Biochemist: The target is the bacterial mRNA interferase HigB: MHIISQKKLRDFWTIQPKAELDLRKWYAFVRRCHWRNSADIKAVFATASFFRGNRVVFNIGGNNFRLVVKMVYQSFRVYVRFVGTHAEYDRIDAETI

The starting nanobody, numbered sequentially along its chain, is: EVQLVESGGGLVQAGGFLRLSCELRGSISDLDIIAWFRQAPGKEREFVAGMVLETNYAEFVKGRFTISRDNAKSTVYLQMSSLKPEDTAIYFCARSRPSGSMLRPSEYDYWGRGTQVTVSS

This is the structural model for those sequences.
């Protein structure tokens, strides 16, 4: 997958160092994946949540952090929309952010 | 230069438990997918459990089997409990680099020789 962009992940782990290792692993793994649909994602990320508009929410660092992306399967692209703590995630709308 | 060596299979009574081991030899990354498949006589290989960043389980084993990894020993385990006669099969450990679906045997480029699990009633 082509991830847009690692910068949003780096900006977050600069202020939240506890997230760095897990986000680096997520980024390195997902870059090598070729996901065609949500079933391909669910097979690897069993705790992922799926929303309208090809939105996916990953759990990073167990239950500590949330990563919201928008999928464009046709071009193998992943747009990073949000990364934050569980509490910060509770204040956003995963479908629209 | 990748080799997977399964062990821990055997004969056990229904309701019993076993722990299978898969020793990971060679150039295997912690970002590689490691999975257990099984094959009963006359049937195709089917996904049992797999892991990379998270764990995943076939529906028929949820709550009974647990996959885990010990990086210090370069070993992946399948802890099996509440075993049933229908769990009787050869159990295979397999490795894939990140790609399409974890569930499909065709996505895996390295396989162990398998270990027999027999569950008597």
């Amino acid at each position: 997958m082509h991830i847009i962009s690692q910068k949003k992940l780096r900006d977050f782990w600069t202020i939240q160092p506890k997230a760095e290792l897990d986000l680096r692993k997520w980024y390195a793994f997902v870059r090598r994946c070729h996901w065609r649909n949500s079933a391909d994602i669910k097979a690897v990320f069993a705790t992922a949540s799926f929303f309208r508009g090809n939105r996916v929410v990953f759990n990073i660092g167990g239950n500590n952090f949330r990563l919201v992306v928008k999928m464009v399967y046709q071009s193998f692209r992943v747009y990073v929309r949000f990364v934050g703590t569980h509490a910060e995630y509770d204040r956003i709308d995963a479908e629209t952010i | 230069e990748v080799q997977l060596v399964e062990s821990g299979g055997g004969l056990v009574q229904a309701g019993g438990f076993l722990r299978l081991s898969c020793e990971l030899r060679g150039s295997i990354s912690d970002l590689d997918i490691i999975a257990w498949f099984r094959q009963a006589p006359g049937k195709e290989r089917e996904f049992v459990a797999g892991m990379v960043l998270e764990t995943n389980y076939a529906e028929f084993v949820k709550g009974r089997f647990t996959i885990s990894r010990d990086n210090a020993k370069s070993t992946v385990y399948l802890q099996m409990s509440s075993l049933k006669p229908e769990d009787t099969a050869i159990y295979f450990c397999a490795r894939s680099r990140p790609s399409g679906s974890m569930l499909r045997p065709s996505e895996y480029d390295y396989w162990g020789r398998g270990t027999q699990v027999t569950v008597s009633s």

Structural biologist: All structures and binding outcomes here are computed predictions, not measurements.

Biochemist: What happens with L53R+E54D+S101R?

Structural biologist: It is predicted to diminish binding sharply, and the model cannot place it reliably. In the starting binder, CDR2's Leu53 rests against the target's Lys25, Phe29 and Phe45. Its neighbor Glu54 touches target Phe45 and hydrogen-bonds to Thr47 and the backbone of Ala46 and Thr47, while CDR3's Ser101 has no lasting contact. Arginine may suit that greasy patch poorly, and aspartate may fall short of those bonds, but the effects cannot be separated.

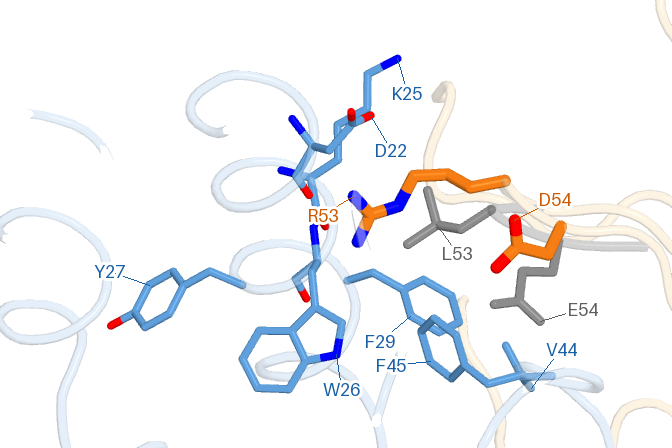
L53R and E54D are overlaid on the earlier design's pose near target Lys25, Phe29 and Phe45, with old side chains gray, new ones orange and target residues blue. Each close-up shows one of several predicted models, with close polar atoms joined by dashes; the description keeps to bonds found in a majority of the models.

Biochemist: And L53Y?

Structural biologist: Predicted affinity is lower than the starting design's. Tyrosine keeps the target's Lys25 and Phe45, adds Trp26 and hydrogen-bonds to the Asp22 backbone, but gives up Phe29. The ring may fit less well than leucine's branched side chain, despite the new bond.

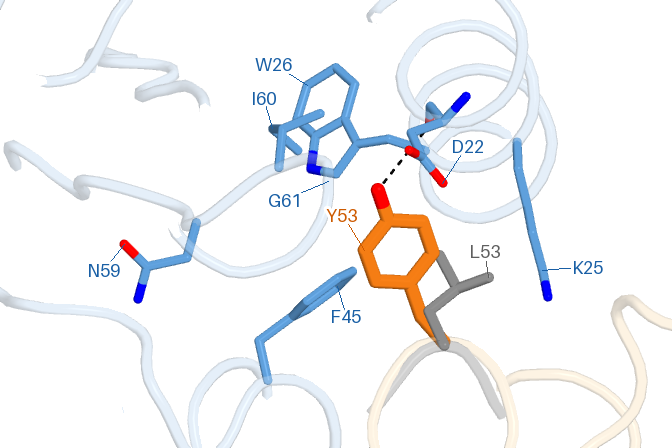
L53Y is shown with target Asp22, Lys25, Trp26 and Phe45.

Biochemist: What about P98S, in CDR3?

Structural biologist: This is expected to enhance affinity, and it becomes the running best. Proline touches the target's Phe29 and Arg32. Serine keeps only Arg32, but the backbones of binder Leu31 and Arg97 now hydrogen-bond to that arginine. Removing proline's rigid ring may let the loop settle more comfortably.

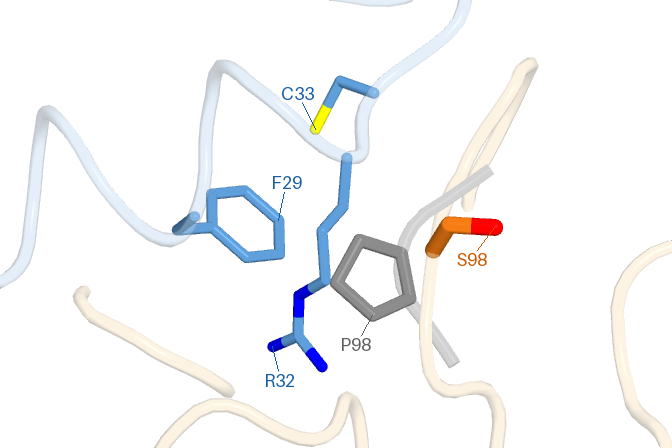
P98S is shown with target Phe29, Arg32 and Cys33.

Biochemist: With Ser98 in place, how does L31A fare?

Structural biologist: It scores far below the running best in the predictions. In CDR1, alanine preserves the backbone bond to target Arg32 but loses leucine's contact with Lys25, which binder Asp30 now leans on. Elsewhere, binder Leu53 leaves target Phe29, binder Asn56 stops nestling against Ala43, and binder Ser99 loses its backbone bond with His34. Leucine's bulk seems to help seat the whole interface.

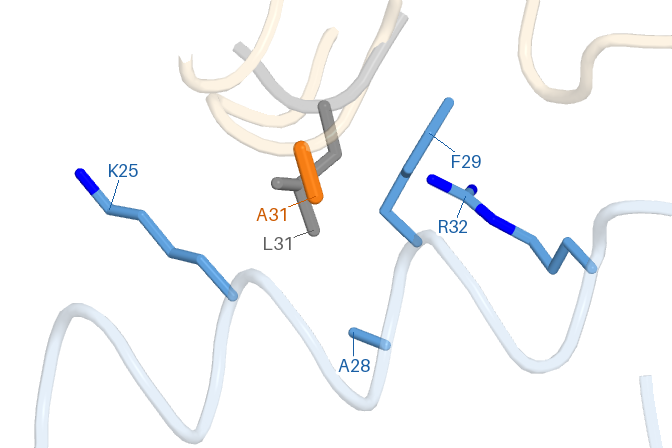
L31A is shown with target Lys25, Ala28, Phe29 and Arg32.

Biochemist: Next is D32R+L53Y+G100T.

Structural biologist: By the model it is much less likely to bind, and its position is uncertain. The binder's Asp32 forms a salt bridge with the target's Arg32, so reversing its charge could bring repulsion. Binder Gly100 only skims target His34, Trp35 and Asp40. Since L53Y is already unfavorable alone, the charge reversal cannot take all the blame.

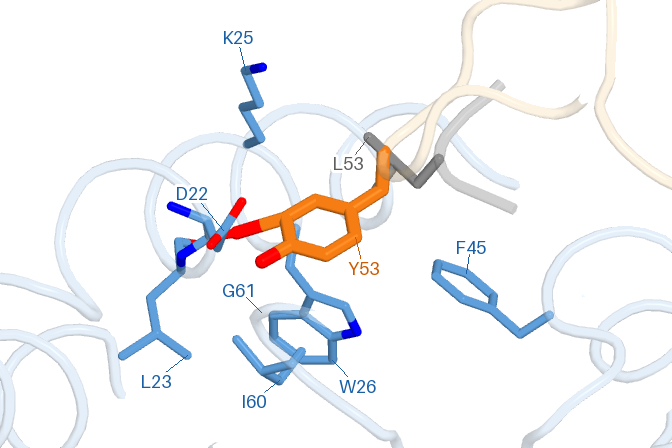
L53Y is shown with target Asp22, Lys25, Trp26 and Phe45.

Biochemist: What does R97W+S98W+S99W do?

Structural biologist: It is expected to reduce affinity greatly. In the running best, this CDR3 stretch lies along the target's Arg32 and His34, held largely by backbone hydrogen bonds. With the tryptophans, no dependable arrangement emerges. Such bulky rings may crowd the loop, though none can be singled out.

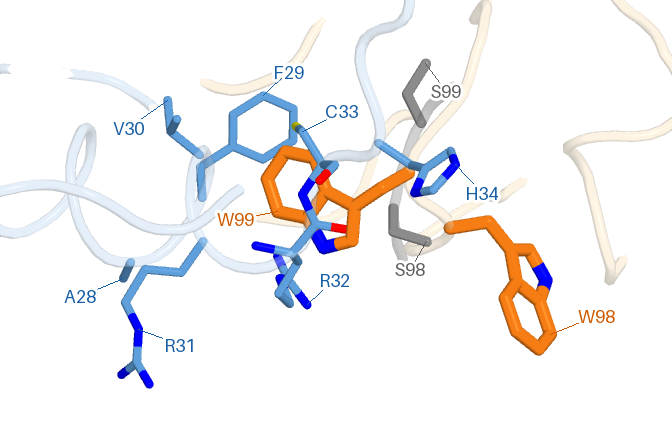
S98W and S99W are overlaid on the earlier design's pose near target Phe29, Arg32 and His34.

Biochemist: And V52I?

Structural biologist: Predicted affinity is far lower. The binder's Val52, in CDR2, sits against target Phe29, and with isoleucine the model finds no convincing complex. The edit adds just one carbon, which suggests there is little room to spare.

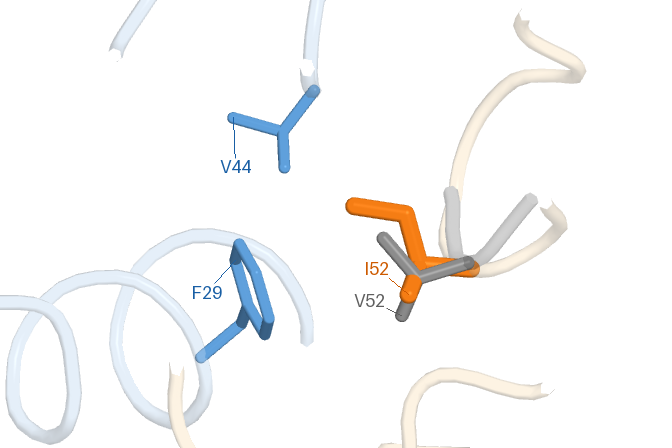
V52I is shown with target Phe29 and Val44.

Biochemist: How about L31F?

Structural biologist: That is predicted to diminish binding severely. Leucine lies against target Lys25 while its backbone bonds to Arg32, whereas the phenylalanine variant has no trustworthy placement. Taken with alanine, this suggests the position needs a particular size and shape as well as hydrophobicity.

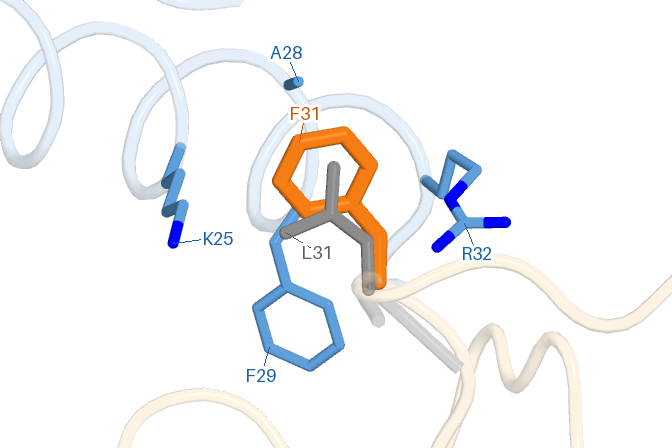
L31F is shown with target Lys25, Ala28, Phe29 and Arg32.

Biochemist: What does the model make of L53F?

Structural biologist: It puts the variant below the running best. Phenylalanine meets the same target residues as leucine, Lys25, Phe29 and Phe45, so those contacts do not explain the drop. Binder Arg104 also approaches the like-charged target Arg36, which may contribute. With tyrosine also trailing, leucine's shape appears preferable to a ring.

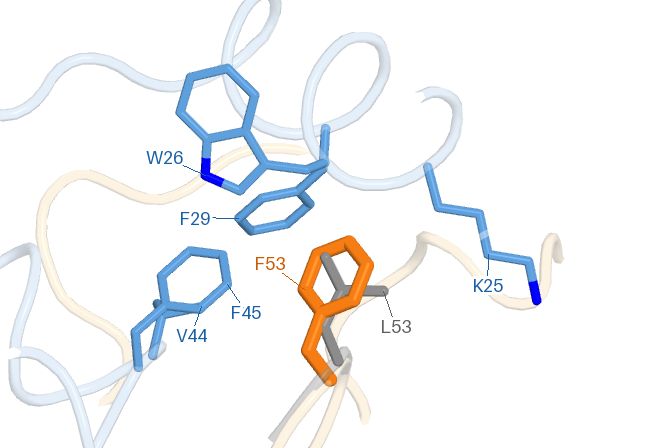
L53F is shown with target Lys25, Phe29 and Phe45.

Biochemist: Then there is D30E+S98R+G100L.

Structural biologist: The model finds it less likely to bind. Binder Glu30 keeps aspartate's salt bridge with target Lys25, Leu100 settles against target His34, and Leu31 gains target Ala28. However, binder Arg98 lacks serine's contact with target Arg32, perhaps through charge repulsion. Binder Ser99 also loses its bond with target His34, and Asn56 its snug contact with target Ala43. No edit is isolated here.

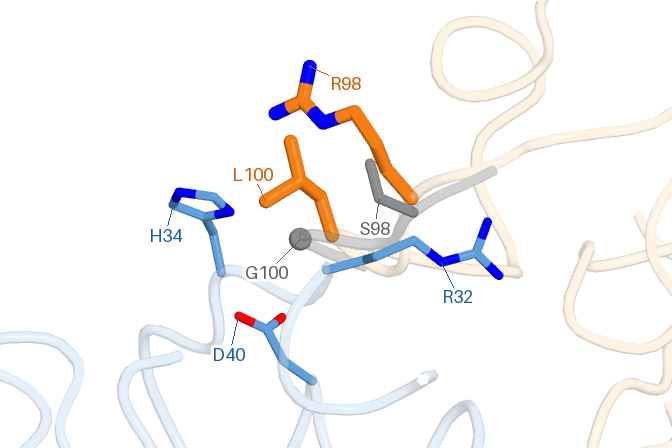
G100L and S98R are shown with target Arg32, His34 and Asp40.

Biochemist: What comes of S99R?

Structural biologist: It is expected to reduce affinity. Serine's backbone pairs with that of target His34, while arginine merely grazes Cys33. Binder Arg97 also loses its backbone bond to target Arg32. A long, positive side chain may unsettle the loop beside that arginine.

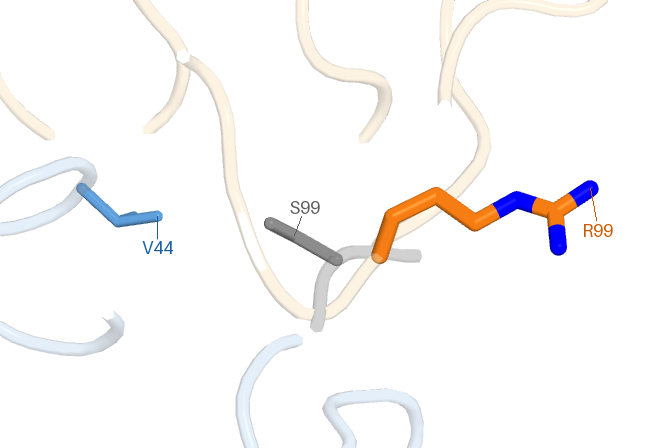
S99R is shown with target Val44.

Biochemist: And S98D?

Structural biologist: Predicted affinity is about unchanged, so serine stays. Aspartate only brushes the target's Arg32 and His34, forming no salt bridge. The backbone bonds from binder Arg97 and Ser99 disappear, while binder Arg104 gains a salt bridge with target Asp40, which may compensate.

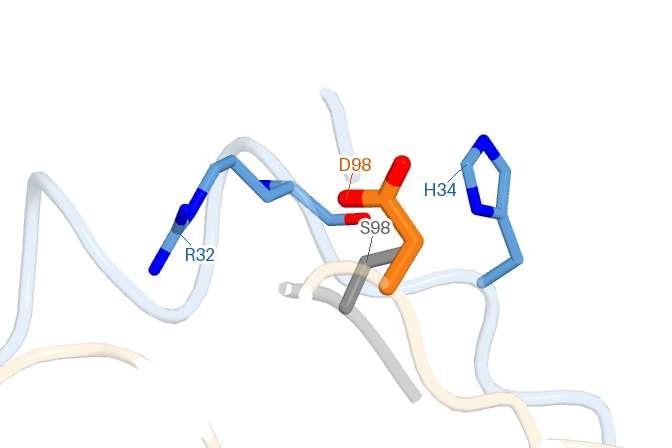
S98D is shown with target Arg32 and His34.

Biochemist: Back in CDR2, what about N56V?

Structural biologist: It scores level with the running best in the model, and is not kept. Asparagine hydrogen-bonds to the target's Ala43 backbone and touches Ala43 and Ala46. Valine trades these for hydrophobic contact with Val44, apparently an even exchange. Binder Ser99 again loses its bond with target His34, so that bond seems dispensable.

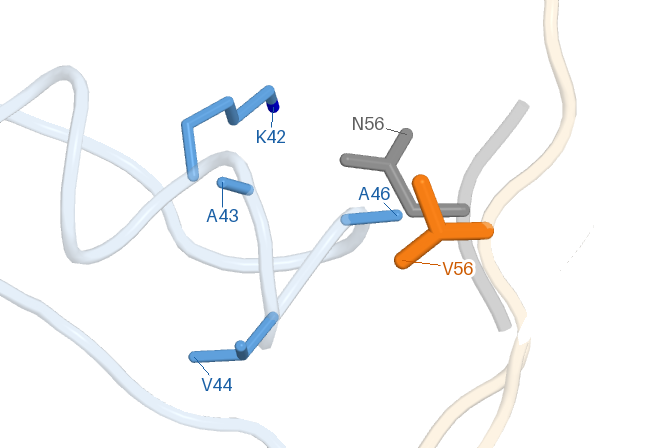
N56V is shown with target Lys42, Ala43, Val44 and Ala46.

Biochemist: How does L31W do?

Structural biologist: It is far less likely to bind, by the model. Leucine's hold on target Lys25 and Arg32 gives way to a complex too uncertain to read. As with phenylalanine, the ring is probably too large for the space beside this target helix.

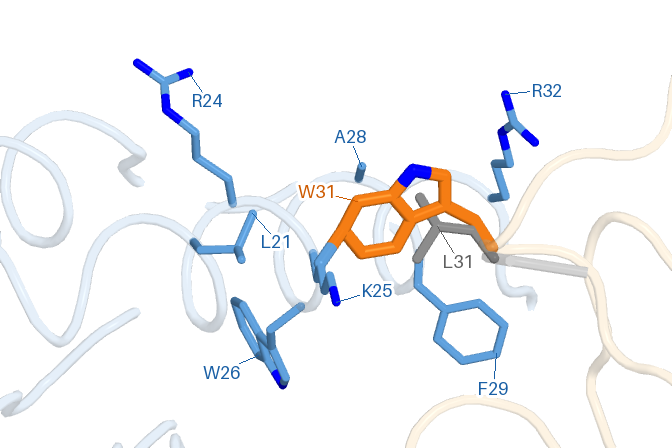
L31W is shown with target Lys25, Ala28, Phe29 and Arg32.

Biochemist: What happens with S29D+S101N+L103K?

Structural biologist: Together they are predicted to boost binding, giving a new running best. In CDR1, Ser29 has no stable partner, but Asp29 forms a salt bridge with target Arg32. In CDR3, Asn101 hydrogen-bonds to target Asp40, which serine hardly reaches, and Lys103 keeps leucine's contact with target Ala43. Binder Leu31 also closes against target Ala28 and Arg32, and binder Arg97 against the same arginine. The new polar pairings plausibly help, but the credit is shared.

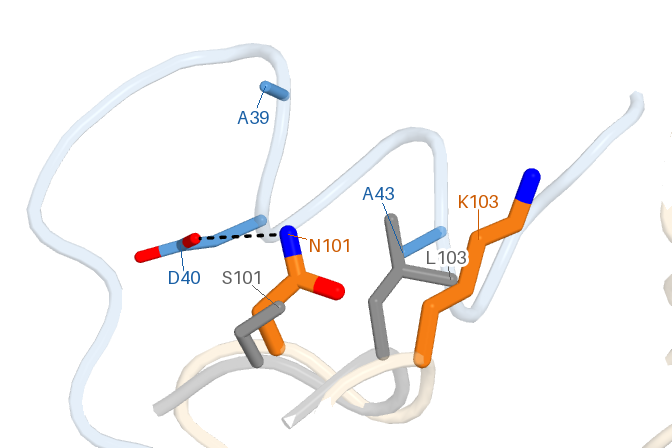
S101N and L103K are shown with target Ala39, Asp40 and Ala43.

Biochemist: On that background, what does M102A do?

Structural biologist: Predicted affinity is higher, and alanine joins the running best. Methionine presses against the target's Ala43 and Val44, which alanine scarcely reaches. The contacts do not explain the gain, although shortening the side chain might relieve crowding.

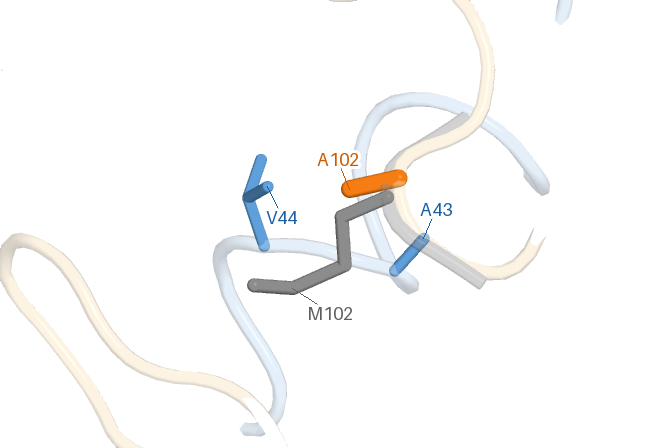
M102A is shown with target Ala43 and Val44.

Biochemist: And L31W on this running best?

Structural biologist: It is again expected to reduce affinity heavily. Tryptophan retains target Lys25 but loses Ala28 and Arg32, including the backbone bond. Binder Asp29 loses its salt bridge, and Leu53 leaves target Phe29. New hydrogen bonds, from binder Arg97 to target Arg32 and binder Glu107 to target His34, evidently do not compensate. The ring seems to displace its neighbors.

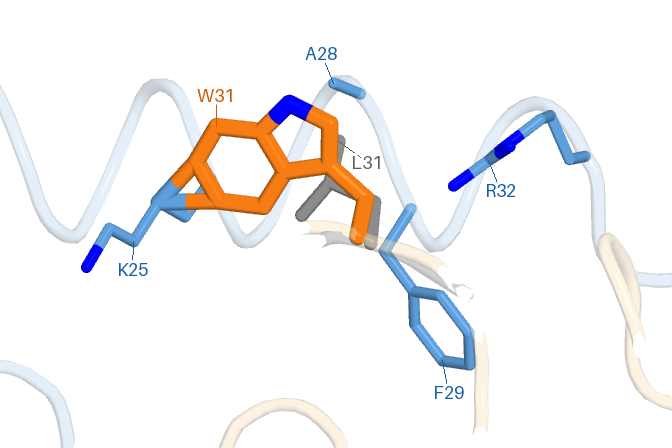
L31W is shown with target Lys25, Ala28, Phe29 and Arg32.

Biochemist: What about V52I on the same background?

Structural biologist: The model scores it far below the running best. Isoleucine keeps target Phe29 and adds Val44, but binder Leu31 loses its backbone bond to target Arg32. The extra bulk may nudge the binder out of position, consistent with the earlier result.

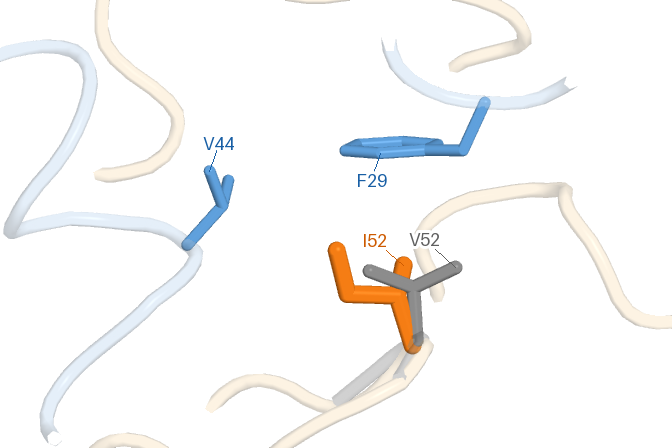
V52I is shown with target Phe29 and Val44.

Biochemist: Which design comes out best overall?

Structural biologist: The one carrying S29D+P98S+S101N+M102A+L103K. It is predicted to bind far better than the start, with a confidently modelled interface.

Its sequence is: EVQLVESGGGLVQAGGFLRLSCELRGSIDDLDIIAWFRQAPGKEREFVAGMVLETNYAEFVKGRFTISRDNAKSTVYLQMSSLKPEDTAIYFCARSRSSGNAKRPSEYDYWGRGTQVTVSS

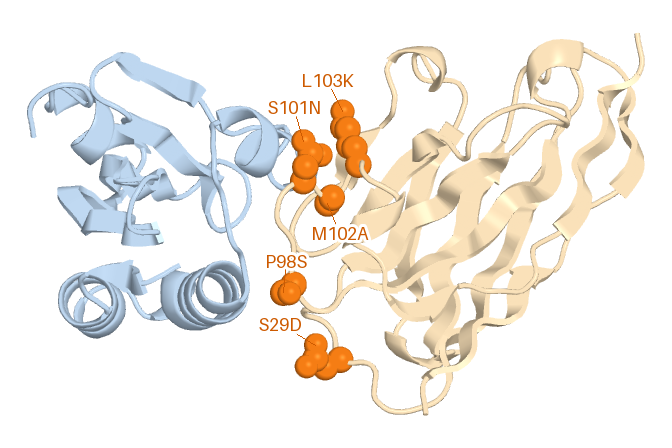
The whole final complex has the target in pale blue, the binder in pale orange and the side chains that differ from the start as orange spheres.

Biochemist: So what does this target want from a binder?

Structural biologist: The predictions favor closely fitted aliphatic side chains over the target's Lys25, Ala28, Phe29 and Phe45. Binder Leu31, Val52 and Leu53 carry this patch, alongside Ile33, and every replacement tried at 31, 52 or 53 lowers predicted affinity.

Around it, the favored design has acidic side chains. Binder Asp29 and Asp32 pair with target Arg32, binder Asp30 pairs with target Lys25, and binder Glu54 bonds to target Ala46 and Thr47, though none is tested alone. In CDR3, the predictions favor compact residues: serine at 98 and 99, and alanine at 102. Binder Asn101 and Lys103, favored as part of a group, meet target Asp40 and Ala43. Binder position 56 tolerates asparagine or valine, and 98 also accepts aspartate.

The model argues against rings at binder positions 31 and 53, alanine at 31, isoleucine at 52 and arginine at 99. Less certainly, it disfavors other added bulk or positive charge near the target's Arg32.